Substitutions in a minibinder against an AbiEi antitoxin C-terminal domain

The target was a bacterial protein containing an AbiEi antitoxin C-terminal domain, and the binder was a helical minibinder of 65 residues. All structures and binding outcomes here were computed, and none was measured experimentally.

Target sequence: MNYLGEIYYVGLLSAAEYHGAAHQRSQIFQVVVAKNRRPIRCGKIKIDFIVRKNASKIPTQNRNTPAGIIKISTPEITALDLIGYARHCGGINNVATVLAELAEKIDSKRLVAAAKLSPIAWVQRLGYLLDLTVKGDKTEGIAAYVKNKFPVRIPLMPSNSIKGAKMDARWRVLINAKVEADI

Starting binder: SREEKILKLIKKQVEIYKKDIKKSGNKELEIKLFLLQAVIMFDKLGATDKEIEKYLKIIIKLMKQ

Predicted complex (target, then binder):
């Protein structure tokens, strides 16, 4: 079955590196796919496949190579995928650090479009983390989107207790973990 | 044989890559992108994951020459 010929994109930390963020050297190359596949090992390099079921609907940008085209997630999709797949990306603290660097590449209109293709909980967490780490107008569009959707309150860290957690009203996020970004 | 055709494609692709990579400011990233493109090619040719790993090792050796 030829899965990569049709539905894949370079994503997560690998796409973040392509966009000028996530500067730490990594021998793991992350590819988002619609259907599960075992990692491919190549000396020190490991190609890791992460499943996003709607991968066929995700906007990508093309990188021309001498051998053909490689699809790479836009900065906006990369930001949302980093949230949704944070356990593949070094956890919430590393994701916050990478997002702070990636934010300069993020377009507000494209971020709203990307948010509409993603679970609302990812958007709520992304908005909170961007506001925490980066000051600016990048989040105004998705804040309006979240306000119009009026989603349920969600924990910042799903694996943690929510007992005693304060809520961020703008994003409807229960702050049940302290985020320590290395900015 | 099929393997002989694949090895010929590998050598051709590595020569094309070597000409292009000399201008890159991020050679490590360009190597990863090239390896992914090779996986796409080998998938289209019907190679198994084990065969793909074998061919990728050959690619890496040729790139170092």
């Amino acid at each position: 079955m030829n899965y990569l010929g049709e539905i894949y994109y370079v994503g997560l930390l690998s796409a973040a590196e392509y966009h000028g963020a996530a500067h730490q050297r990594s021998q793991i190359f992350q590819v988002v796919v619609a259907k599960n596949r075992r990692p491919i090992r190549c000396g020190k390099i490991k190609i890791d496949f992460i499943v996003r079921k709607n991968a066929s609907k995700i906007p990508t940008q093309n990188r021309n190579t001498p051998a053909g085209i490689i699809k790479i997630s836009t900065p906006e999709i990369t930001a949302l995928d980093l949230i949704g797949y944070a356990r593949h990306c070094g956890g919430i603290n590393n994701v916050a650090t990478v997002l702070a660097e990636l934010a300069e590449k993020i377009d507000s209109k494209r971020l709203v479009a990307a948010a509409k293709l993603s679970p609302i909980a990812w958007v709520q967490r992304l908005g909170y983390l961007l506001d925490l780490t980066v000051k600016g107008d990048k989040t105004e569009g998705i804040a309006a989107y979240v306000k119009n959707k009026f989603p349920v309150r969600i924990p910042l860290m799903p694996s943690n207790s929510i007992k005693g957690a304060k809520m961020d009203a703008r994003w409807r996020v229960l702050i049940n973990a302290k985020v320590e970004a290395d900015i | 044989s099929r393997e002989e055709k694949i090895l010929k494609l590998i050598k051709k692709q590595v020569e094309i890559y070597k000409k292009d990579i000399k201008k890159s400011g991020n050679k490590e990233l360009e190597i990863k992108l090239f390896l992914l493109q090779a996986v796409i090619m080998f998938d289209k040719l019907g190679a198994t994951d084990k065969e793909i790993e074998k061919y990728l090792k050959i690619i890496i050796k040729l790139m170092k020459q």

The site centred on hydrophobic strand residues, including target F29, V31 and I70. Around them lay charged side chains and loops containing target C42 and P66. The binder's second helix made most of the contacts, flanked by the first and third. Each candidate was built on the current lead, initially the starting binder, and compared with it. Substitutions always refer to the binder.

Candidate 1 combined E28N and Q37E in the second helix. Binder E28 had formed a salt bridge with target R25, and Q37 had hydrogen-bonded to the target A67 backbone. The pair was predicted to leave binding about the same and was not kept. N28 only grazed the target, while E37 hydrogen-bonded to target T65 and the G68 backbone. Either the salt bridge mattered little or the new bonds offset its loss.

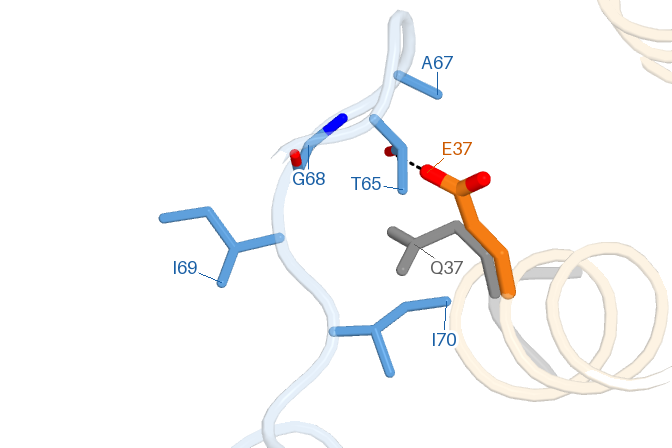
Q37E beside target T65, A67, G68, I69 and I70, with the old side chain gray, the new one orange and target residues blue. Here and below, any dashes link polar atoms that lie close in one sampled model; the description keeps to bonds found in a majority of the models.

Candidate 2 carried K32Q. Binder K32 had paired with target E17, bonded to the S26 backbone and rested against F29. Predicted engagement of the target persisted essentially unchanged, so the lead stood. Q32 lost the salt bridge but retained the other interactions, suggesting that the charge was dispensable.

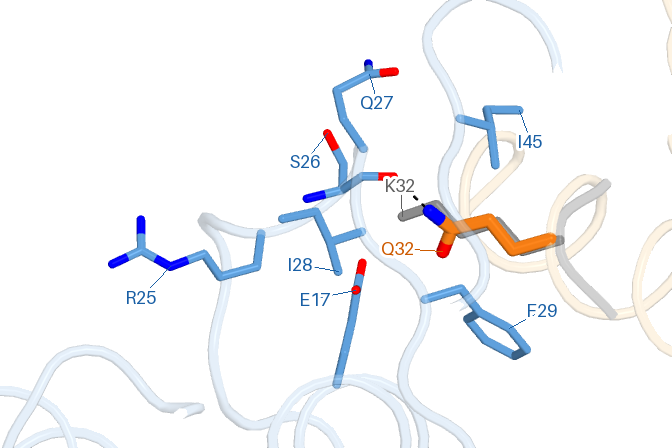
K32Q with target E17, R25, S26, F29 and nearby residues.

Candidate 3 joined E28S to L56Y in the third helix. Binder E28 had paired with target R25, and L56 had leaned on target C42. The pair is worth a look because it greatly impaired predicted binding, and it was dropped. S28 made no steady contact, Y56 gained no new partner, and binder E53 lost its hydrogen bond to the target R41 backbone. Since an earlier candidate tolerated losing E28, crowding by tyrosine was a plausible but unproven cause.

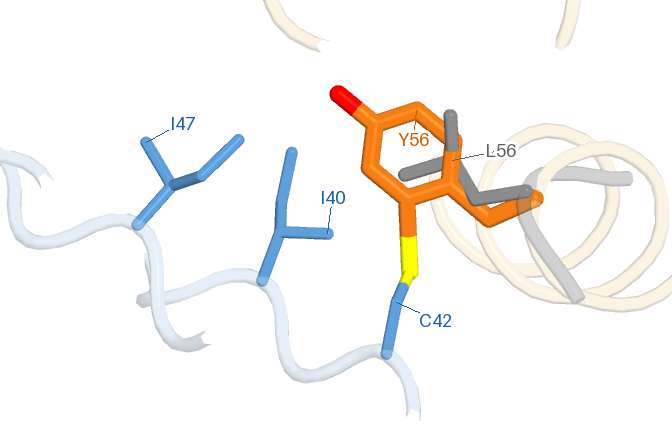
L56Y beside target I40, C42 and I47.

Candidate 4 introduced E30W and I40Y. Binder E30 had formed a salt bridge with target R63, and I40 had touched target L4 and Y8. Together they left modelled binding about level, and the lead stayed. W30 lay against target R63, and Y40 against target E6. The rings apparently exchanged old contacts for new ones without net benefit.

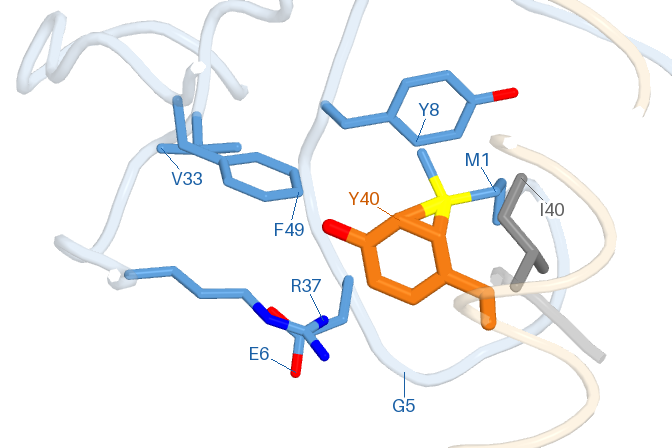
I40Y among target residues including E6, Y8, R37 and F49.

Candidate 5 combined E28W and L35V. Binder E28 had paired with target R25, while L35 had covered target C42 and I45. Predicted engagement waned sharply, and the pair was discarded. W28 reached target S26, Q27 and I45, but V35 merely brushed I45 and I47. The shorter valine may have left a hydrophobic gap, or the tryptophan may have disturbed the fit.

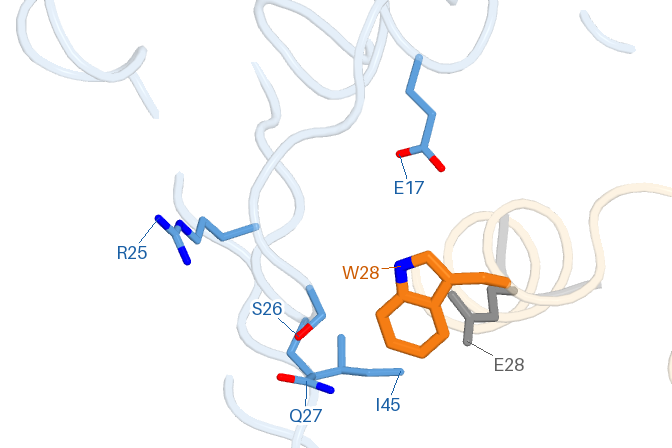
E28W with target E17, R25, S26, Q27 and I45.

Candidate 6 carried D43N and L56F. Binder D43 had formed a salt bridge with target R37, and L56 had touched target C42. The combination merits attention because it impaired predicted binding, leaving the lead in place. N43 held target R37 by a neutral hydrogen bond, F56 touched target I40 and C42, and binder E28 lost target R25. Either the missing charge or another ring at position 56 could have been responsible.

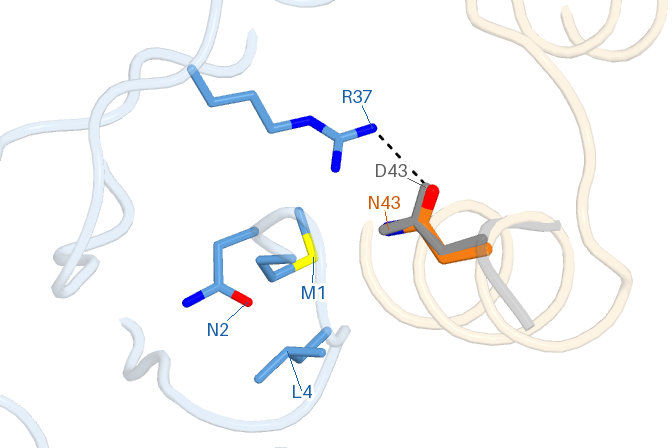
D43N near target M1, N2, L4 and R37.

Candidate 7 made D43K and D49E, replacing the binder aspartates that had both paired with target R37. The model predicted far weaker binding, and neither was kept. K43 formed a salt bridge with target E6 but brought positive charge close to R37, while E49 switched to target R38. Leaving R37 with a like-charged neighbour in place of its acidic partners probably outweighed the new pairings.

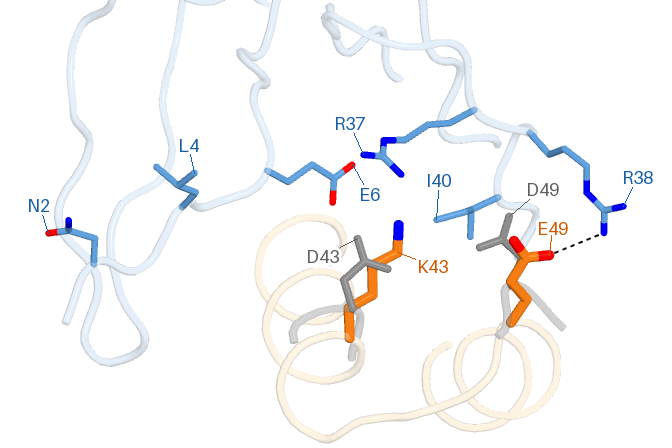
D43K and D49E with target residues including E6, R37 and R38.

Candidate 8 carried L36Y in the middle of the second helix, where leucine had touched target F29, V31 and I70. Predicted engagement intensified, and this became the current lead. Y36 kept those partners and also reached target Y8, V10 and I47, while binder Q37 moved its hydrogen bond to target T65. The larger ring probably filled hydrophobic space that leucine had left open.

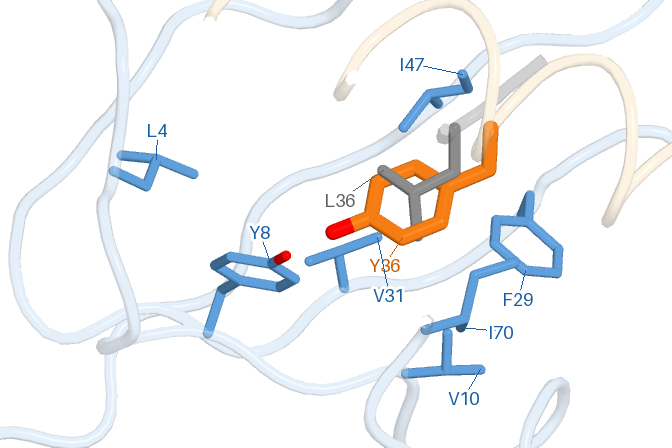
L36Y among target L4, Y8, V10, F29, V31, I47 and I70.

Candidate 9 added D49H to the L36Y lead, replacing one aspartate paired with target R37. It is worth examining because it hardly moved predicted binding, and it was set aside. H49 touched target Y3 and hydrogen-bonded to R38 and the P39 backbone. These contacts may have compensated for the lost salt bridge, particularly with binder D43 still present.

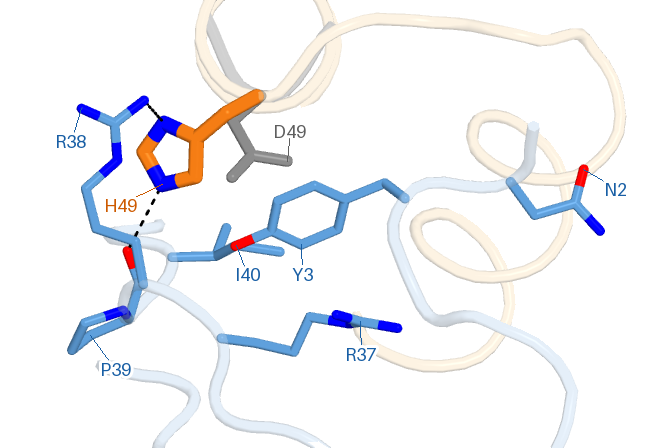
D49H near target residues including Y3, R37, R38 and P39.

Candidate 10 placed Q13F in the first helix, where glutamine had only skimmed target P66 and A67. The substitution left expected binding about the same and was not adopted. F13 settled against target A67, but this peripheral contact presumably buried too little surface to matter.

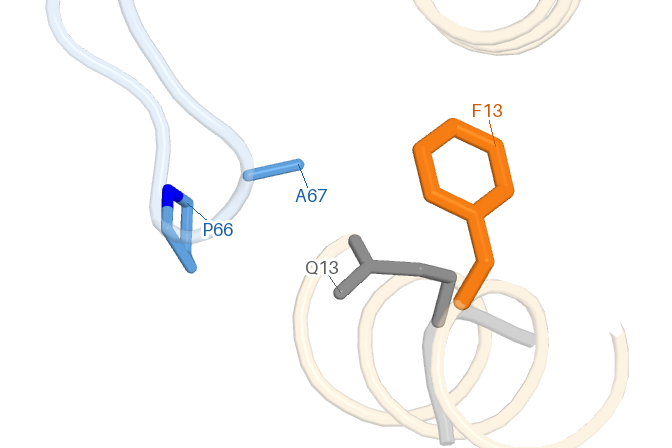
Q13F beside target P66 and A67.

Candidate 11 carried L33M. In the current lead, binder L33 had contacted target Y18, F29 and I70. Modelled engagement held steady, as did the lead. M33 retained target F29 and I70 and traded Y18 for R63, consistent with one flexible hydrophobic side chain standing in for another.

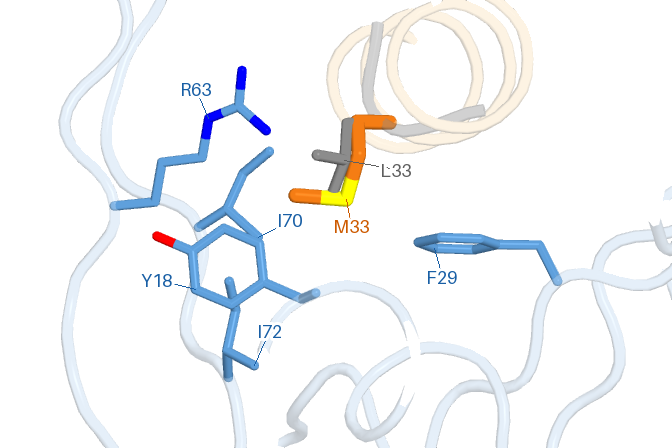
L33M with target Y18, F29, R63, I70 and I72.

Candidate 12 tried L33F at that same leucine, next to target Y18, F29 and I70. It deserves a look because predicted binding stayed about level, and it too was set aside. F33 added target V10, R63 and I72, while binder Y36 lost target V10 and gained F49. The rings may have shared out the same surface, although the contacts did not clearly explain the lack of gain.

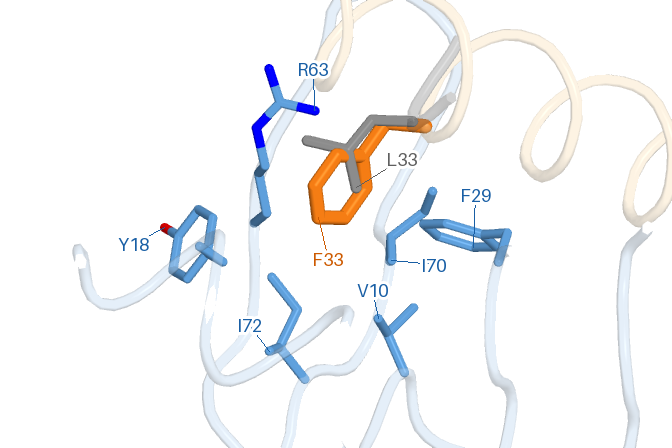
L33F with target V10, Y18, F29, R63, I70 and I72.

Candidate 13 combined Q13L and E53W. Binder Q13 had skimmed target P66 and A67, and E53 had hydrogen-bonded to the target R41 backbone. The pair greatly worsened predicted binding and was dropped. L13 touched target P66, while W53 lay against target C42 and G43 without the hydrogen bond. Binder L35 also lost target C42. Because position 13 had tolerated phenylalanine, tryptophan crowding this loop was the likelier cause.

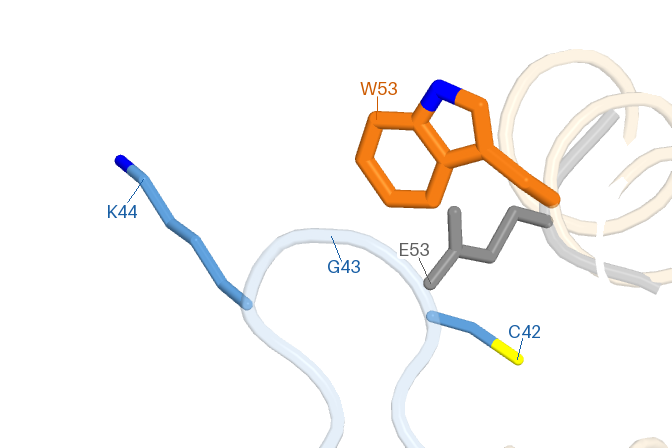
E53W beside target C42, G43 and K44, with the old binder laid onto the new pose.

Candidate 14 carried Q37F and D49R. Binder Q37 had hydrogen-bonded to target T65, and D49 had paired with target R37. Computed engagement waned, so the lead remained. F37 touched target A67, G68 and I70 but could not form the hydrogen bond. R49 bonded to the target P39 backbone but sat close to positively charged R38, and binder D43 also lost its salt bridge to target R37. Both repulsion and the lost polar contacts may have contributed.

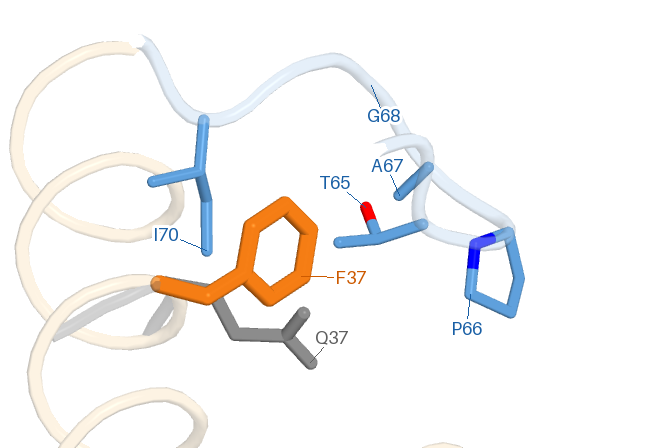
Q37F near target T65, P66, A67, G68 and I70.

Candidate 15 combined Q13L and I40R. Binder Q13 had grazed target P66 and A67, and I40 had rested against target Y8. The pair is worth a look because it improved predicted binding, and it became the current lead. L13 made no steady contact. R40 formed a salt bridge with target E6 and hydrogen-bonded to Y8 and the I69 backbone. A long, positive hydrogen-bond donor suited these polar partners and probably explained the gain, though I40R was never tested alone.

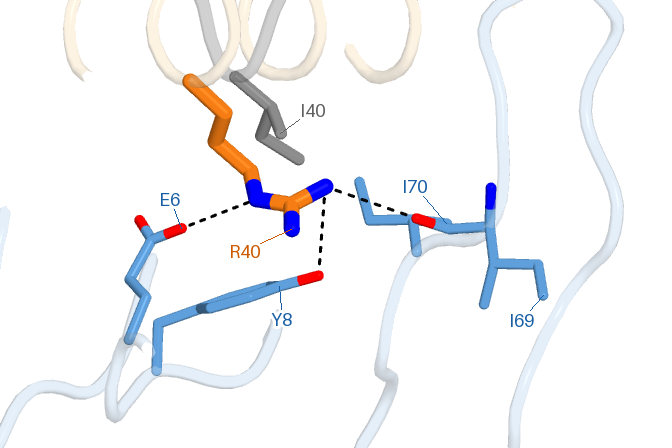
I40R with target E6, Y8, I69 and I70.

The best design was candidate 15, carrying Q13L, L36Y and I40R. It was predicted to bind better than the starting binder, with a confidently modelled interface.

Final binder: SREEKILKLIKKLVEIYKKDIKKSGNKELEIKLFLYQAVRMFDKLGATDKEIEKYLKIIIKLMKQ

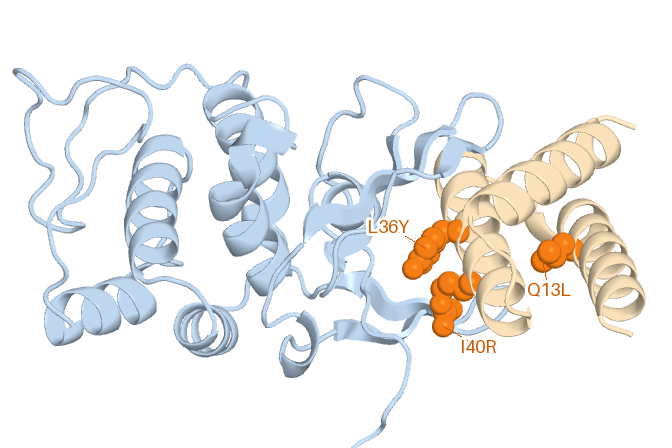
The final complex, with the target pale blue, the binder pale orange and side chains that differ from the start as orange spheres.

The predictions favored a binder whose second helix filled the target's hydrophobic centre and met its polar rim. Tyrosine at binder position 36 had the clearest support, finally contacting target Y8, F29, V31, I47 and F49 and hydrogen-bonding to E6. Arginine at binder position 40 appeared to suit target E6 and Y8. Position 33 accepted leucine, methionine or phenylalanine, and the evidence leaned toward a polar side chain at 37 and an aspartate at 43, facing target R37. Binder positions 13, 30 and 32 tolerated the changes tried in at least one candidate.

The predictions argued against positive charge at binder positions 43 and 49, near target R37 and R38. They also favored keeping binder L35, E53 and L56 around the target C42 loop, since shortening the first or making either of the others aromatic accompanied weaker predicted binding. All these cautions came from paired substitutions, so the cost of each individual change remained uncertain.